A nanobody against an XRE family transcriptional regulator

The binder covered the end of a helix, the loop that follows it and a neighbouring loop on an XRE family transcriptional regulator from Sphingobacteriaceae. This surface offered exposed backbone and small hydrophobic patches among charged side chains.

Target sequence: MATKNPRNEKLIITFGANVRKYRNVKGLTMNELAGLCDVELGTISTVERGVVNCTISTAFAISKALEITIDKLLEE

Starting nanobody (VHH): QLQLVESGGGLVQAGGSLRLSCTASGSFRSMGWFRQGPGKEREFVAVIRISDGGIYYVDSVKGRFTISRDNAKNTLYLQMNSLKSEDTAVYYCAAVLGYGIPKQYWGKGTRVTVSS

A model of the two together, with the target as the first chain:
Amino acid sequence: MATKNPRNEKLIITFGANVRKYRNVKGLTMNELAGLCDVELGTISTVERGVVNCTISTAFAISKALEITIDKLLEE
Amino acid sequence: QLQLVESGGGLVQAGGSLRLSCTASGSFRSMGWFRQGPGKEREFVAVIRISDGGIYYVDSVKGRFTISRDNAKNTLYLQMNSLKSEDTAVYYCAAVLGYGIPKQYWGKGTRVTVSS
Repeated sequence: MATKNPRNEKLIITFGANVRKYRNVKGLTMNELAGLCDVELGTISTVERGVVNCTISTAFAISKALEITIDKLLEE
Repeated sequence: QLQLVESGGGLVQAGGSLRLSCTASGSFRSMGWFRQGPGKEREFVAVIRISDGGIYYVDSVKGRFTISRDNAKNTLYLQMNSLKSEDTAVYYCAAVLGYGIPKQYWGKGTRVTVSS
């Protein structure tokens, strides 16, 4: 029996909104953030729009690029 | 020496307007406004990304507040319309330097009090 992967839609939207907020506070375009994280622009775009449950590795890369802790990025 | 100096705060009736100003010099990646209400943590209000002029607001002020920058005067503005009592706070000008690891710089703040 396969286990289901958890998916918390509110958390995904909250994370994306915080990534967008702090990216703008830091003065970065989406393309610049994608470069700092070594991901495609589309990866940042989908994260910010709250449409993808991103990996821990992606969330960590974003946290480091923005110099904002993971718990701050998850804060409502 | 980097300085961010706010002005324009004061007492205003609910529904009224104020315009905050912030003078600064230097090469910035972003300039914006934060505020701290009584007993609250400092919260984000609005920011301009300098590279392309991109603007972002916290939801609670969209449609009421307008951020702008006058490059000729090196001045950042926050036009605050339709003010509410919950807008009462100390407003801080903030900036992020354009080189190196981004570091946030703060002004001393200007107090805004919205009375009913």

Residues are numbered sequentially along each chain, without antibody conventions. All structures and binding outcomes here came from computation rather than experiment.

Initially, target Val25 lay against binder Phe34, Phe44 and Val47, with its backbone hydrogen-bonded to binder Ser30. Binder Arg29 and Arg49 covered the target loop at Gly27 and Leu28. Each variant was compared with its parent, the best design up to that point.

1. The variant changing isoleucine 55 to leucine and isoleucine 101 to proline was predicted to bind more tightly than the parent. Position 55 had no stable contact with either side chain. Position 101 lost its contact with target Glu67, which binder Pro102 took up. Proline may have stiffened the loop helpfully, although neither substitution was tested alone. Both were kept.

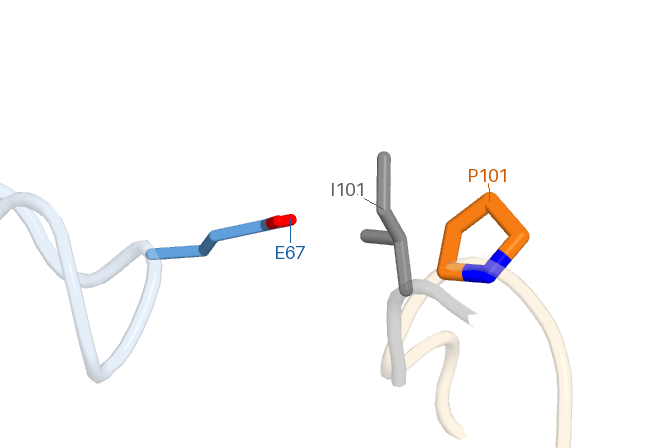
Isoleucine 101 to proline beside target Glu67, with the old side chain gray, the new one orange and the target blue. Only one of the repeated predictions is pictured each time, with dashes for its possible hydrogen bonds; the text counts only contacts that most of the models share.

2. Changing serine 30 to proline and proline 102 to glutamine left the parent much the better predicted binder. Ser30 had bonded to the backbone of target Val25, while Pro102 had bonded through its backbone to target Lys26. Proline cannot donate a hydrogen bond, which may have mattered at position 30, but no reliable pose emerged.

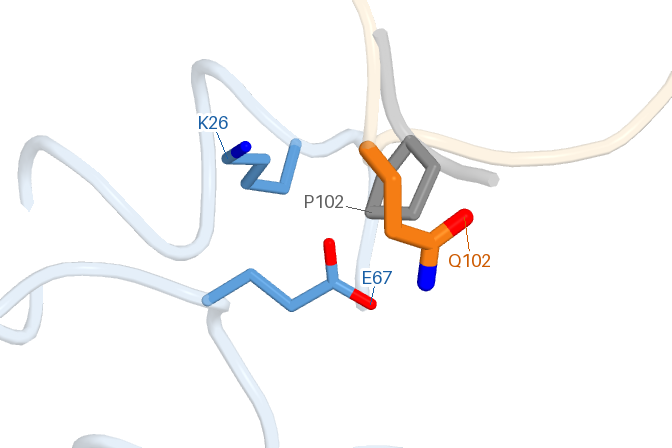
Proline 102 to glutamine, overlaid on the parent's pose near target Lys26 and Glu67.

3. Serine 30 to glycine with tyrosine 56 to valine made for a far worse modelled binder, with no dependable placement. Glycine removed the hydrogen-bonding hydroxyl, and valine was probably too short to replace a ring lying across target Arg20, Lys21 and Asn24.

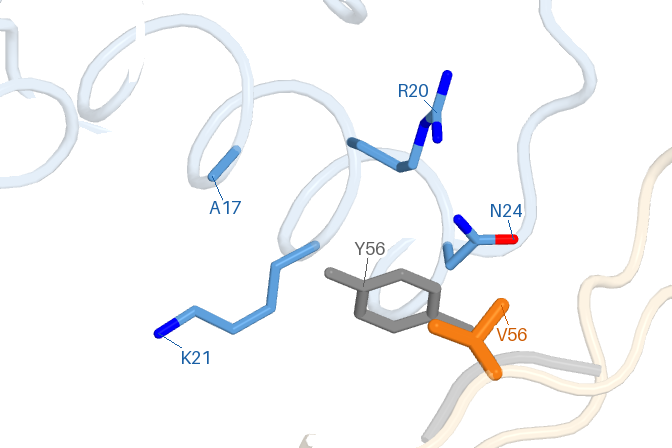
Tyrosine 56 to valine, on the parent's pose near target Arg20, Lys21 and Asn24.

4. Serine 30 to tyrosine with tyrosine 56 to serine was set against the parent, and its computed binding was far inferior. The pose was uncertain. A ring at position 30 may have crowded the target backbone, while serine at 56 offered little packing surface.

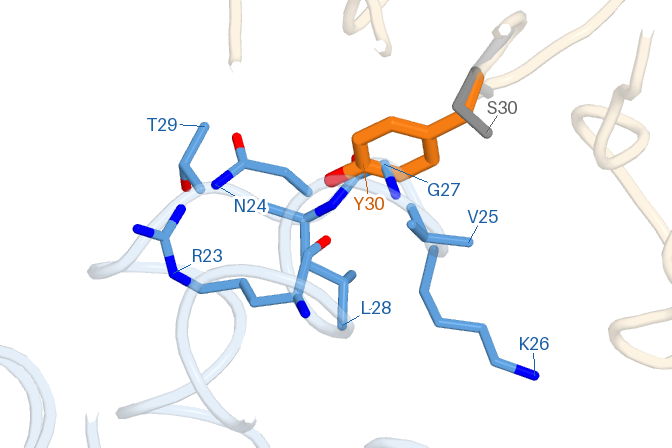
Serine 30 to tyrosine, on the parent's pose along target Arg23 to Thr29.

5. Glycine 98 to leucine with tyrosine 99 to arginine was predicted to be probably tighter than the parent. Neither position held a stable contact before or after, so any effect was presumably indirect. Binder Gln104 gained packing against target Val25, and binder Arg49 lost a hydrogen bond to the backbone of target Leu28. Both substitutions were carried forward.

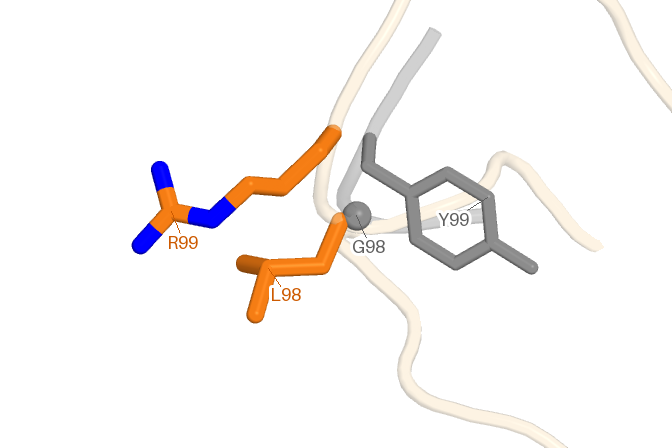
Glycine 98 to leucine and tyrosine 99 to arginine, with no target residue near enough to draw.

6. Where valine 47 and tyrosine 56 were both changed to leucine, predicted affinity fell steeply. Val47 had rested on target Asn24 and Val25, and Tyr56 on the same helix. The new shapes may have fitted poorly, though the binder could not be placed with confidence.

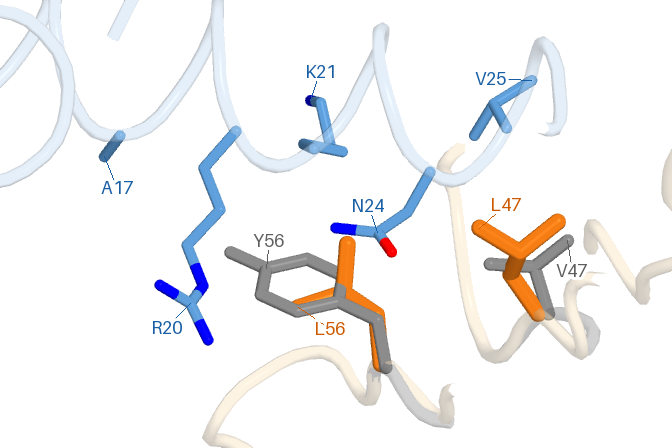
Valine 47 to leucine and tyrosine 56 to leucine, on the parent's pose near target Arg20, Lys21, Asn24 and Val25.

7. The variant changing serine 30 to glycine and tyrosine 56 to histidine was expected to bind far less tightly than the parent. It found no convincing pose. Retaining an aromatic ring at 56 thus did not rescue a design lacking the Ser30 hydroxyl, although histidine may have carried its own cost.

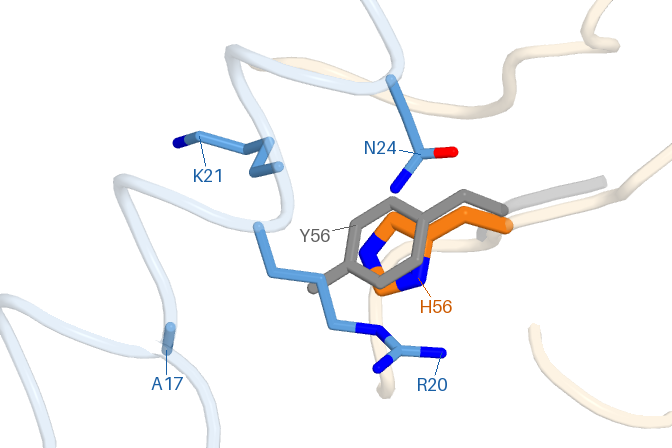
Tyrosine 56 to histidine, on the parent's pose near target Arg20, Lys21 and Asn24.

8. Changing arginine 29 to serine and serine 30 to aspartate left the parent far ahead in predicted binding. Arg29 had bonded to the backbone of target Gly27 and formed a salt bridge with target Glu32. Serine lacks that reach and charge, and aspartate would probably repel backbone carbonyls. The pose remained unresolved.

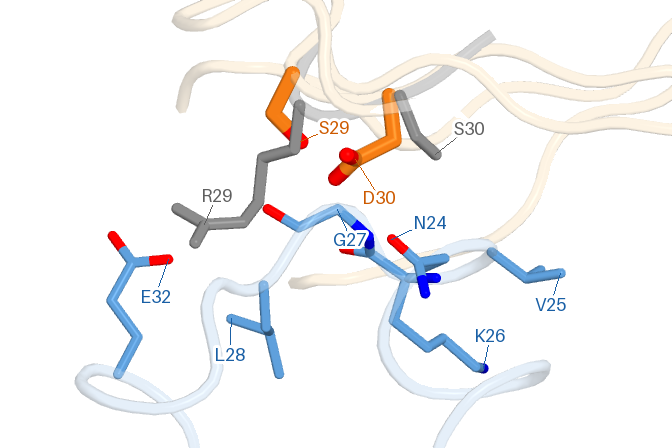
Arginine 29 to serine and serine 30 to aspartate, on the parent's pose near target Val25, Gly27 and Glu32.

9. Tyrosine 56 to aspartate with proline 102 to aspartate made for a much poorer predicted binder. The aspartates formed salt bridges with target Arg20 and Lys26, respectively. However, position 56 lost contact with target Lys21, Asp102 sat near the like charge of target Glu67, and binder Arg29 lost its bridge to target Glu32. The new ion pairs apparently did not repay these costs.

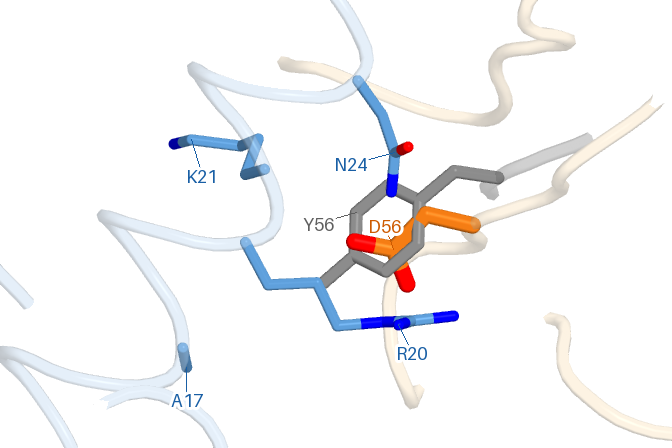
Tyrosine 56 to aspartate beside target Arg20, Lys21 and Asn24.

10. Compared with the parent, serine 51 to threonine with tyrosine 56 to glutamate showed far inferior computed binding. Position 51 lost a glancing contact with target Thr29, while Glu56 touched the same three residues as tyrosine had. The contacts did not explain so large a drop.

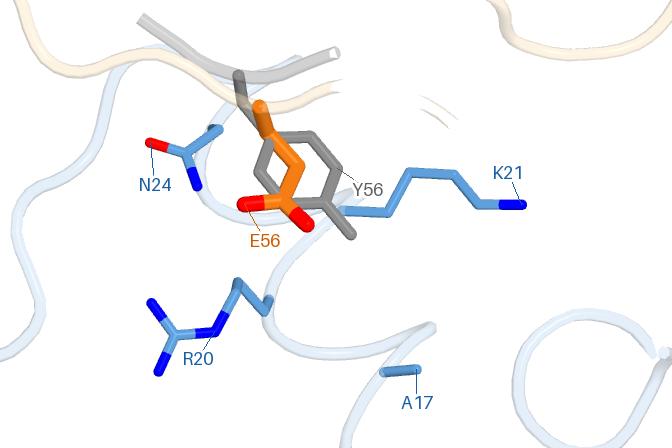
Tyrosine 56 to glutamate beside target Arg20, Lys21 and Asn24.

11. Serine 30 to phenylalanine with aspartate 52 to glycine was modelled as probably far looser than the parent. No trustworthy pose resulted. Asp52 had only grazed target Thr29, so replacing the small hydrogen-bonding serine with a bulky ring was the likelier cause.

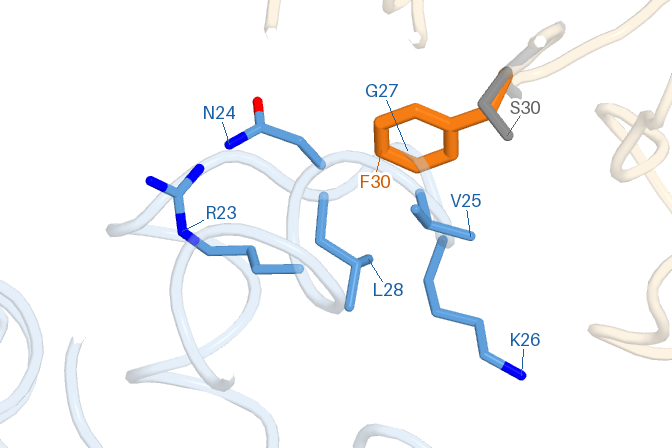
Serine 30 to phenylalanine, on the parent's pose along target Arg23 to Leu28.

12. Where glycine 54 was changed to glutamate and glutamine 104 to tryptophan, predicted affinity climbed. Position 54 remained without stable contacts. Gln104 had touched only target Val25, whereas Trp104 spread across target Val25, Lys26 and Glu67 and bonded to Glu67 through its backbone. The pose shifted: binder Ser30 added a hydrogen bond to the backbone of target Gly27, binder Phe44 moved from target Lys21 to Tyr22, and binder Tyr56 reached target Val25 as binder Phe34 left it. The broad indole plausibly drove the gain, but its contribution was not isolated. Both substitutions were kept.

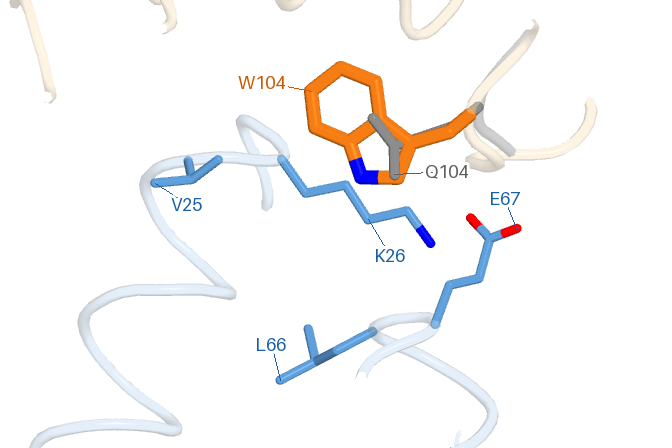
Glutamine 104 to tryptophan near target Val25, Lys26 and Glu67, with the old binder laid onto the new pose.

13. The variant changing tyrosine 56 to leucine and proline 102 to alanine was predicted to bind about as tightly as the parent, which was retained. Leu56 preserved the packing against target Asn24 and Val25. Ala102 lost contact with target Leu28 and Leu36 but kept the backbone bond to target Lys26. This tolerance of Leu56 cast suspicion on Leu47 in variant 6, although the pose had since changed.

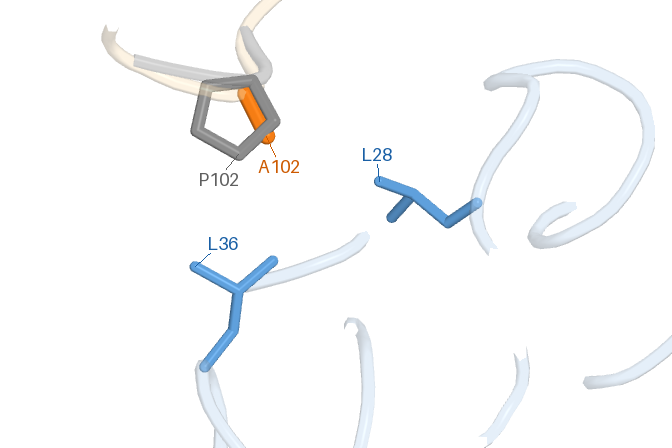
Proline 102 to alanine beside target Leu28 and Leu36.

14. Changing arginine 29 to lysine and serine 30 to lysine left the parent by far the stronger predicted binder. Conserving the charge at 29 did not secure a reliable pose. Lysine offers fewer hydrogen-bonding options than arginine, and at 30 it was probably too long to bridge the backbone of target Val25 and Gly27.

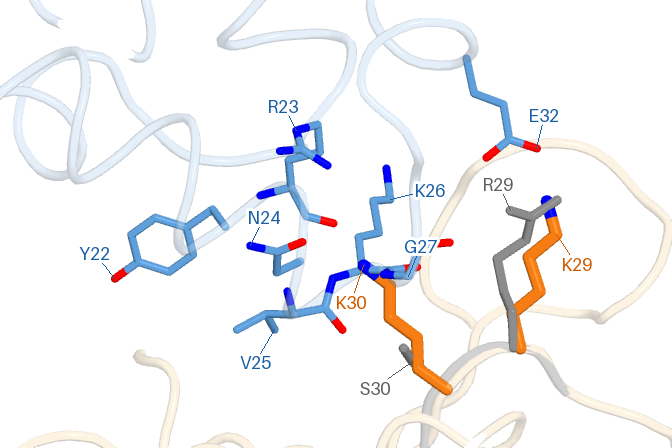
Arginine 29 to lysine and serine 30 to lysine, on the parent's pose near target Val25, Gly27 and Glu32.

15. Arginine 29 to glycine with arginine 49 to tyrosine made for a far worse computed binder, of uncertain placement. Both arginines had lain against target Gly27, with Arg29 paired to target Glu32 and Arg49 bonded to target Asn24. Removing them together probably released the target loop.

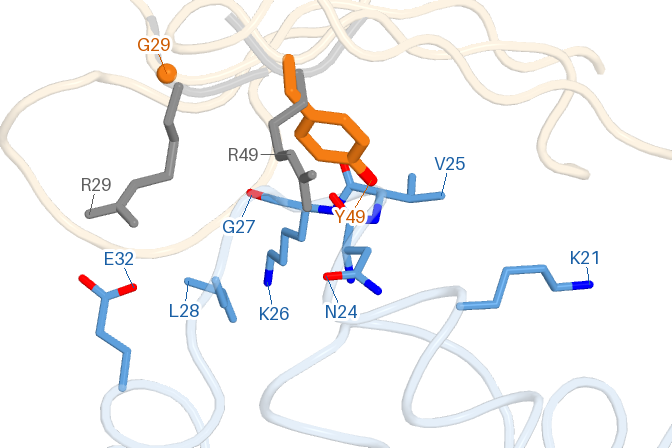
Arginine 29 to glycine and arginine 49 to tyrosine, on the parent's pose near target Asn24, Gly27 and Glu32.

16. Proline 102 to tyrosine with tryptophan 104 to valine was set against the parent, and its predicted binding was inferior. Tyr102 gained contacts with target Lys26 and Glu67, but Val104 merely brushed target Val25 and Lys26. The contacts that binder Ser30, Phe44 and Tyr56 had gained in variant 12 disappeared, suggesting that tryptophan had supported that arrangement.

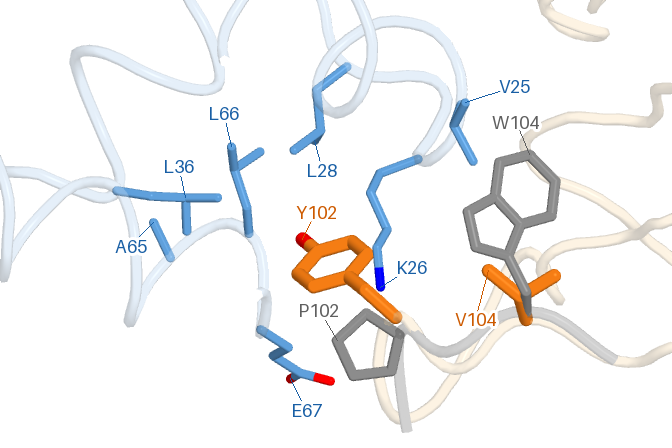
Proline 102 to tyrosine and tryptophan 104 to valine near target Val25, Lys26 and Glu67, with the old binder laid onto the new pose.

17. Arginine 29 to asparagine with tyrosine 56 to aspartate was predicted to be probably much looser than the parent. No firm pose emerged. Asparagine could not replace the salt bridge to target Glu32, and aspartate presumably suited target Val25 less well than a ring did.

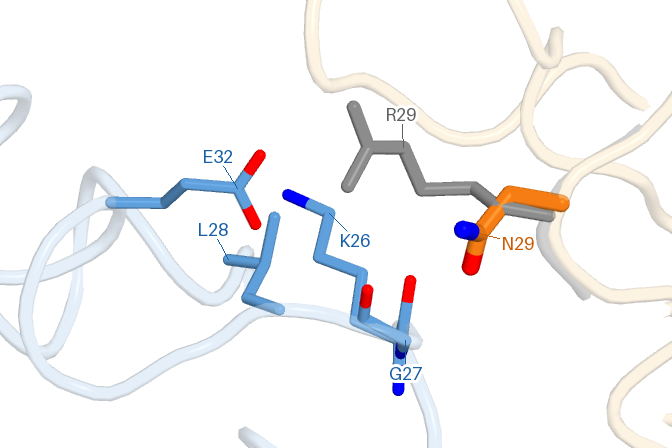
Arginine 29 to asparagine, on the parent's pose near target Gly27 and Glu32.

The best design was variant 12, which had a confidently modelled interface and was predicted to bind far better than the start. It carried Glu54, Leu55, Leu98, Arg99, Pro101 and Trp104.

Final sequence: QLQLVESGGGLVQAGGSLRLSCTASGSFRSMGWFRQGPGKEREFVAVIRISDGELYYVDSVKGRFTISRDNAKNTLYLQMNSLKSEDTAVYYCAAVLLRGPPKWYWGKGTRVTVSS

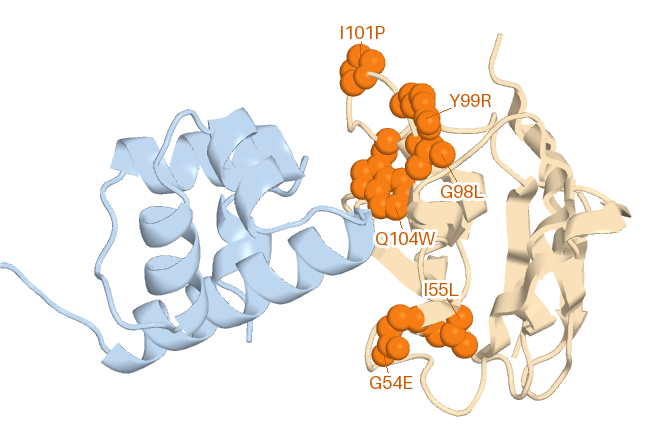
The final complex, with the target pale blue, the binder pale orange and side chains that differ from the start as orange spheres.

The predictions favored a binder that hydrogen-bonded to the target backbone at Val25 and Gly27 and surrounded the Val25 side chain with nonpolar groups. The polar side called for a small donor, serine, at binder position 30, and arginines at 29 and 49 to reach target Glu32 and Asn24. Packing came from binder Phe44, Val47, a large aromatic at 104 and tyrosine or, in the final pose, leucine at 56. At binder position 102, the backbone bond to target Lys26 survived a change to alanine with little apparent cost. The predictions disfavored replacing Arg29 or Ser30, placing acids at 56 or 102, and shrinking Trp104. Because substitutions always came in pairs, each of these preferences remains an inference.